The surface this nanobody covers centers on an exposed strand of a Rieske domain-containing protein from Alphaproteobacteria. Hydrophobic side chains line the strand, an acidic loop follows it, and the target's N-terminus lies nearby.

The target's sequence: MSDAWKSYRGAPAEGAILCDAHDIGEGSLKSIKFGPADFPILIVRSAGTLAAYVNACPHQYLPLDHRGDNVLSADGTVLRCTNHSAGFRVQDGIGVEGLGLNCALDAIPIVVDDDGQIRVHGASAH

The starting nanobody: QVQLQESGGGLVQAGGSLKLSCTASGLTISDYNLGWFRQIARKKREFVASISRKKGRTNYLDSVKGRFIISRDDAKNTLYLQMNSLKPEDTAVYYCAAAKEMIYYGGYMFWDYWGQGTQVTVSS

Predicted complex (target, then binder):
């Protein structure tokens, strides 16, 4: 696992509660501004799994949903930046379309606790 | 030494039922989140169902919802998958898995232990 998400200002500490997993249905996403720094997080549920990313397009560091909410592709496999033609694979954040090529989103490790809350997981490579 | 051992696979006609078992040794399943996965020929292993530790919350792949039922018997240290209304597309090797925590990174969930797999073949 990469620690790149920790390099952002205001990155959450291990164990920080992000949201209730039940708030994110299959084929849906949630945009979160965490803490006083408004740390930008995008959480997506697709194909029976969850993924959390720093919600910053690598080129301009604007949120993917900055200009609208049409971010997730119809088949749930690609996250598209609403500012320009960049697409990133939900499964690993790797750029696969347009200006996303040779770029990646920064993944945030998460855990779903016994109460269904999504928390930041602190182990980066274990 | 931890081991997960699947059983109950086999050949069944379309529309039939099978019940898979996964017996754990070297761990207490009540402390674990448990899941079933399957690998269909020439495809990546896919999630089928999970059951959380403690509260027993279940989650299912959409294509099996209403047909498959995950359950566990903590006294027998055994996880189950009841598979009803089986279809040829359910043909796969089925694996059980256990994880202390439901950790995700980039869409991958991390599982601590995996079984060896049991073949399910559904004929027309």
């Amino acid at each position: 696992m990469s620690d790149a998400w920790k390099s952002y200002r205001g990155a959450p500490a291990e164990g920080a509660i992000l949201c209730d997993a039940h708030d994110i249905g299959e084929g849906s996403l949630k945009s979160i501004k965490f803490g006083p720094a408004d740390f930008p997080i995008l959480i997506v549920r697709s194909a029976g799994t969850l993924a959390a990313y720093v919600n910053a397009c690598p080129h301009q560091y604007l949120p993917l949903d900055h200009r609208g909410d049409n971010v997730l592709s119809a088949d749930g496999t690609v996250l598209r930046c609403t500012n320009h033609s960049a697409g990133f694979r939900v499964q690993d954040g790797i750029g696969v379309e347009g200006l996303g090529l040779n770029c990646a989103l920064d993944a945030i490790p998460i855990v779903v606790d016994d109460d269904g809350q999504i928390r930041v997981h602190g182990a980066s490579a274990h | 030494q931890v081991q997960l051992q699947e059983s109950g696979g086999g050949l069944v006609q379309a529309g039939g039922s099978l019940k898979l078992s996964c017996t754990a040794s070297g761990l207490t399943i009540s402390d674990y989140n448990l899941g079933w996965f399957r690998q269909i020929a020439r495809k990546k292993r896919e999630f089928v169902a999970s059951i959380s530790r403690k509260k027993g919350r279940t989650n299912y792949l959409d294509s099996v919802k209403g047909r498959f039922i995950i359950s566990r018997d903590d006294a027998k240290n055994t996880l189950y998958l009841q598979m009803n209304s089986l279809k040829p597309e359910d043909t796969a090797v089925y694996y059980c898995a256990a994880a202390k925590e439901m950790i995700y990174y980039g869409g991958y969930m991390f599982w601590d232990y995996w079984g060896q797999g049991t073949q399910v073949t559904v004929s027309s």

Numbering runs sequentially along each chain, with no antibody scheme. The structures are computed, and every effect on binding is an estimate that no experiment has checked.

At the outset, the binder's CDR3 loop lies along target residues Ile108 to Val112, while basic residues in CDR2 meet the target's Asp114 and Asp115. Each step makes one or two swaps in the working design, the best version so far.

The first step combines G106K and M109D in CDR3. The binder's Gly106 makes a backbone hydrogen bond with target Asp92, and its Met109 grazes target Thr49. The binder bearing both is predicted to stick far worse than the working design. The model cannot place it reliably, so there are no new contacts to read. Lysine may not fit where glycine sat, but either swap could be responsible.

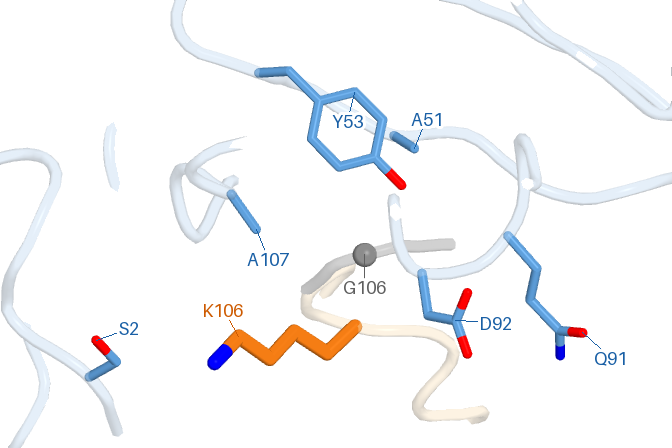
G106K near target Tyr53, Gln91 and Asp92, with the old side chain gray, the new one orange and the target's residues blue. In every panel, a dashed line is a polar contact in that particular model; a bond that most other predictions lack is treated as absent in the text.

Next come I103F and Y104R. The binder's Ile103 rests on target Val111 and Hi121's neighboring side chain, while its Tyr104 nestles among Thr49, Leu50, Ile110 and Val112 and hydrogen-bonds to Ile110, backbone to backbone. Predicted affinity falls sharply, and no dependable binding position emerges. Arginine's charge probably suits this greasy patch poorly, though the bulkier phenylalanine may also contribute.

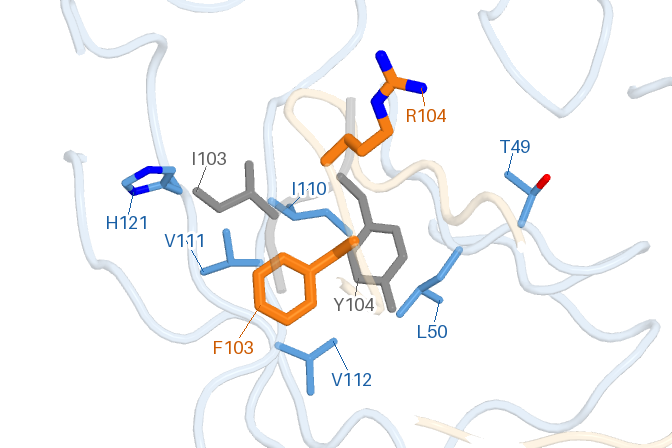
I103F and Y104R beside target Leu50, Ile110, Val111, Val112 and His121.

Y105S and G106A follow. The binder's Tyr105 touches target Met1, Ser2, Ala107, Ile108 and Pro109, with a hydrogen bond to the Ser2 backbone, and Gly106 has its bond to Asp92. Introducing the pair greatly lowers predicted affinity and leaves the binder's placement uncertain. Serine gives up a broad ring, and even alanine might crowd the glycine's spot. The two effects cannot be separated.

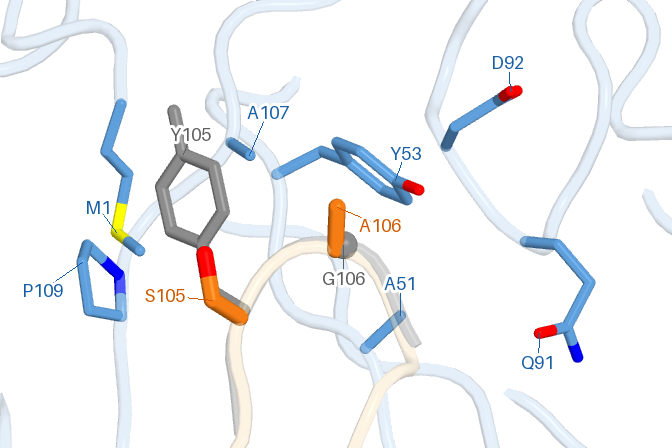
Y105S and G106A with target Met1, Tyr53, Asp92, Ala107 and Pro109.

Y104R and Y105D together replace both of those tyrosines, which span the target's surface from Met1 to Val112. This binder is expected to hold on far less well than the working design, and the model again settles on no clear arrangement. Trading two rings for charges likely removes much of the hydrophobic contact.

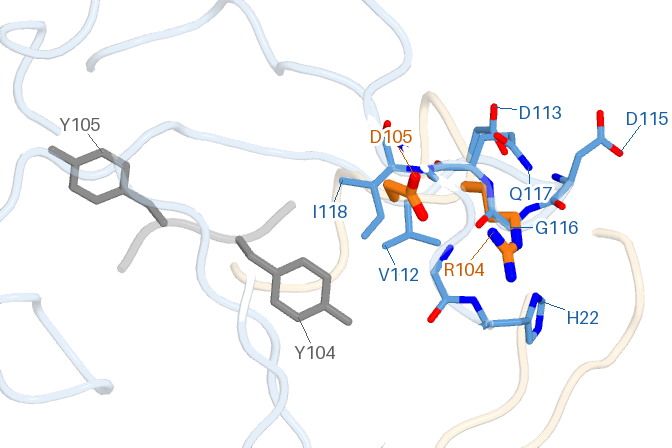
Y104R and Y105D, laid onto the earlier design's pose, with target residues including His22, Val112 and Asp115.

Over in CDR2, R57Y replaces an arginine that leans on target His22 and hydrogen-bonds to the backbone of Asp115. Computed affinity increases, and the swap joins the working design. Tyr57 loses the hydrogen bond but lies against both His22 and Asp115. A flat ring may cover this spot better than a flexible chain, especially as the arginine was making no salt bridge.

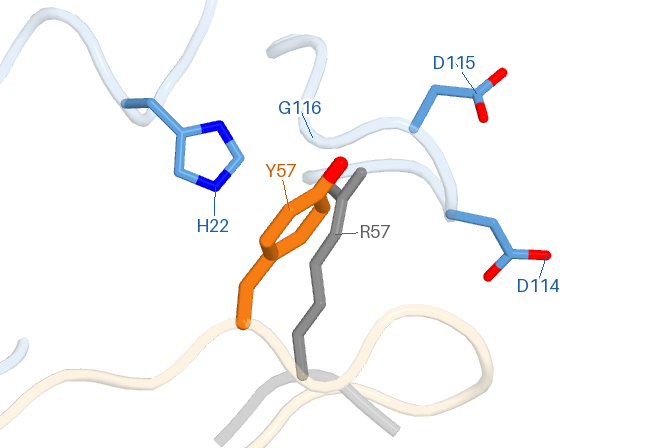
R57Y beside target His22, Asp114, Asp115 and Gly116.

M102F changes a CDR3 methionine whose contribution is a backbone hydrogen bond with target Val112. Introducing it raises predicted affinity, so it is carried forward too. Phe102 keeps that bond, and the binder's neighboring Glu101 now touches target Val111. The ring gains no clear contact itself, so any benefit may come from how it settles the loop.

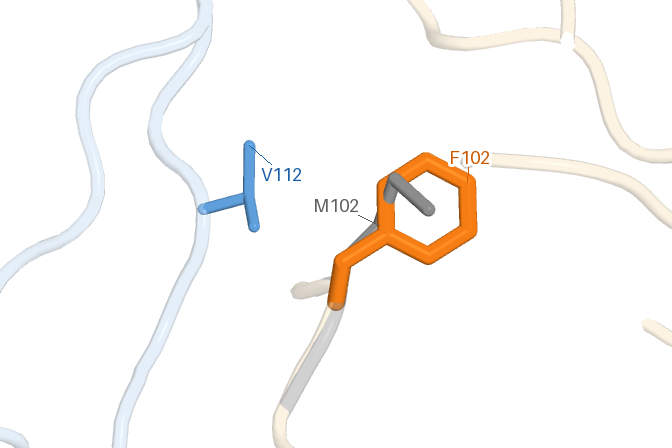
M102F next to target Val112.

F110M swaps the binder's Phe110, which sits against target Met1. The resulting binder is predicted to stick much worse than the working design. Met110 loses that contact and only brushes Ala125 near the target's other end, although the binder's Tyr108 picks up target Asp92. The rigid ring seems to supply a fit that methionine cannot, despite both being hydrophobic.

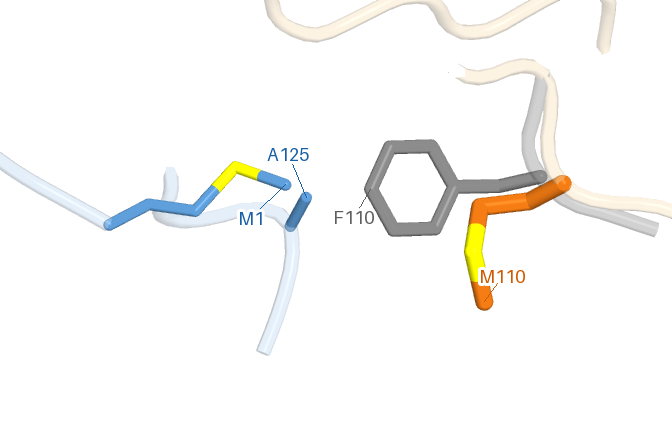
F110M with target Met1 and Ala125.

G106Y comes alone. In the current model, the binder's Gly106 lightly touches target residues Leu50 to Tyr53, Gln91 and Ala107. Modeled affinity drops steeply. Tyr106 presses on the target's Tyr53, Asp92 and Ala107, and the binder's Tyr105 gains contact with Ile108. However, binder residues Leu61 and Phe110 lose their holds on target Ala47 and Met1. Making room for the ring probably shifts the binder at the expense of contacts elsewhere.

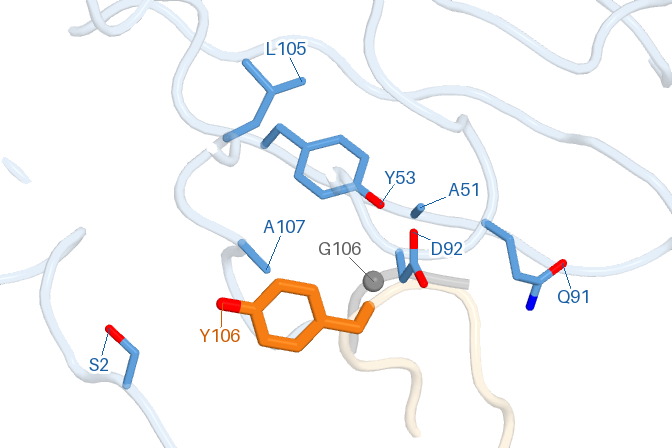
G106Y among target Ala51, Tyr53, Gln91, Asp92 and Ala107.

The next step pairs F102Y with Y108K. The binder's Phe102 has its backbone bond to target Val112, while its Tyr108 now just skims Gln91 and Asp92. Introducing the two raises predicted affinity, and both enter the working design. Tyr102 keeps the bond and also rests against Val112, Lys108 remains at the fringe of Gln91, and the binder's Glu101 slips off Val111. The closer fit on Val112 could explain the gain, but neither swap is tested alone.

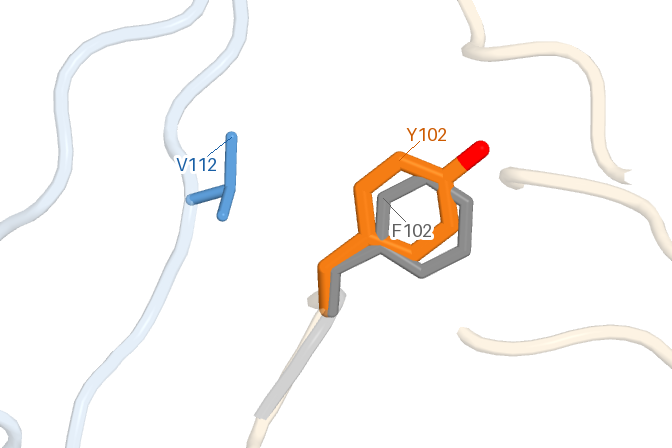
F102Y beside target Val112.

Y57I and G106D alter the binder's ring on target His22 and Asp115, along with the glycine whose backbone again bonds to Asp92. This variant is predicted to bind far more weakly than the working design and has no trustworthy placement. An aspartate could both crowd the site and repel Asp92, while isoleucine lacks tyrosine's flat face. Either could account for the loss.

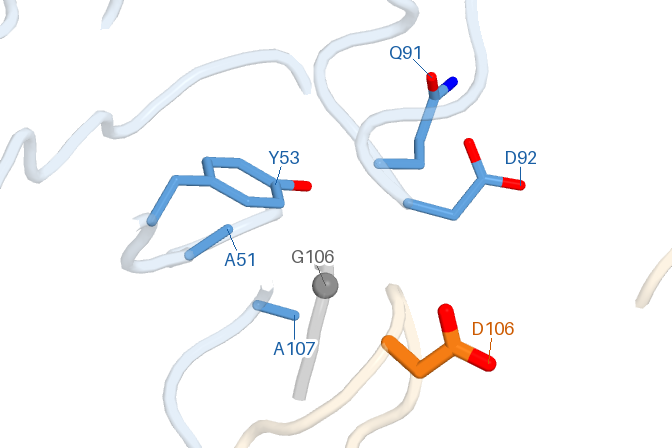
G106D near target Ala51, Tyr53, Gln91, Asp92 and Ala107.

R53P replaces a CDR2 arginine that lies against target Asp114 and forms a salt bridge with it. Predicted affinity decreases greatly, and the model cannot say where the binder sits. Proline removes the positive charge and restricts the backbone, so it may disturb the loop's shape as well as the bridge.

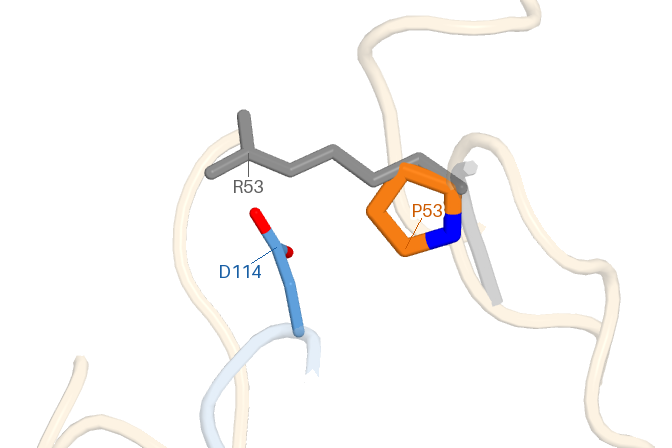
R53P, laid onto the earlier design's pose, with target Asp114.

Y102D changes the binder tyrosine that touches target Val112 and bonds to its backbone. Introducing it lowers computed affinity by a wide margin. Asp102 retains both interactions, yet the binder's Tyr57, Leu61 and Met109 lose contact with target Asp115, Ala47 and Thr49, respectively. A negative charge may be unwelcome beside a valine and so near the acidic loop.

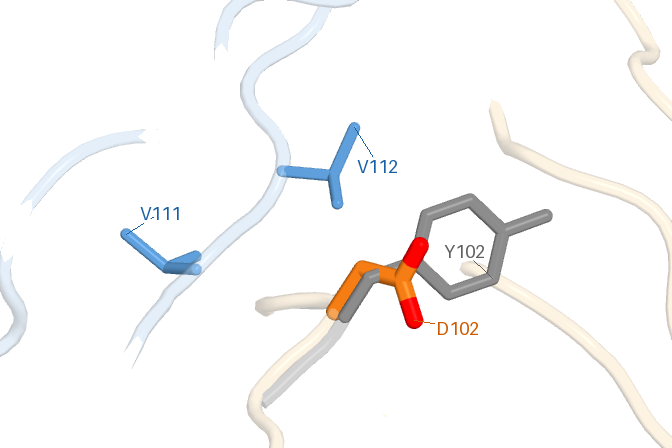
Y102D beside target Val111 and Val112.

N59D modifies a CDR2 asparagine that only grazes target Arg45. The binder bearing it is predicted to stick far worse than the working design. Asp59 does form a salt bridge with Arg45, but the binder's Lys54 no longer fits snugly against target Asp114, and its Leu61 leaves Ala47. The new bridge may pull the binder out of position, though these contacts hardly explain so large a loss.

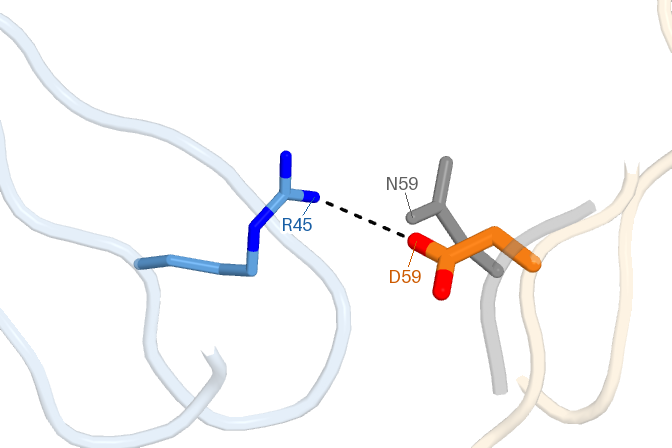
N59D with target Arg45.

Y102R puts a positive charge in place of the binder's tyrosine on target Val112. Expected affinity decreases, though less severely than with aspartate. Arg102 keeps both interactions with Val112 and adds a hydrogen bond to the backbone of target Asp113, while the binder's Leu61 loses Ala47. Positive charge may be easier to tolerate near the acidic loop, but an uncharged ring appears to suit the position better.

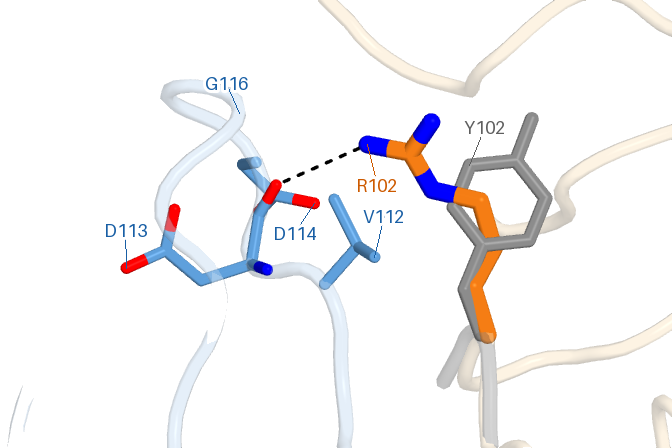
Y102R with target Val112, Asp113, Asp114 and Gly116.

R53K and E101G change the binder's arginine bridging to target Asp114 and a glutamate that lightly touches Val111 and His121. Introducing them sharply lowers predicted affinity, with no reliable arrangement of the complex. Lysine keeps the charge but lacks arginine's reach and forked tip, and glycine may loosen CDR3. The blame cannot be assigned to just one.

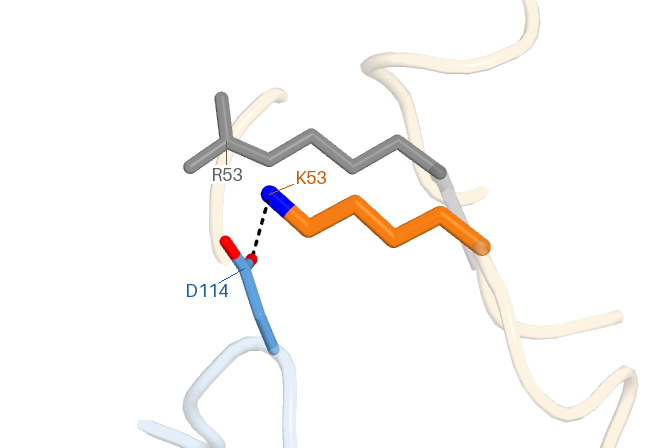
R53K beside target Asp114.

The best design overall carries R57Y, M102Y (by way of phenylalanine) and Y108K. It is predicted to bind far better than the starting nanobody, and its interface is modeled with confidence.

Its sequence: QVQLQESGGGLVQAGGSLKLSCTASGLTISDYNLGWFRQIARKKREFVASISRKKGYTNYLDSVKGRFIISRDDAKNTLYLQMNSLKPEDTAVYYCAAAKEYIYYGGKMFWDYWGQGTQVTVSS

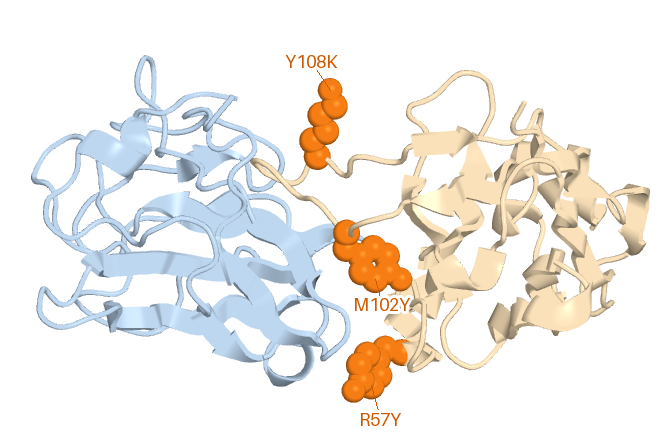
The whole final complex, with the target pale blue, the binder pale orange and side chains that differ from the start as orange spheres.

For this target, the predictions favor a CDR3 that bonds to the exposed strand through its backbone and covers it with large, uncharged side chains. That means an aromatic ring at binder position 102 by target Val112, and Phe110 against Met1. Ile103, Tyr104 and Tyr105 also look worth keeping, although they are only ever changed in paired swaps. Position 106 appears to need glycine, while peripheral position 108 accepts lysine.

In CDR2, the models favor tyrosine at 57 against target His22 and Asp115, and they retain Arg53, Lys54 and Lys55 facing Asp114 and Asp115. They argue against charges along the hydrophobic strand, bulk at 106, proline at 53 and aspartate at 59. A new salt bridge or hydrogen bond is no guarantee of higher predicted affinity, particularly when contacts elsewhere are lost with it.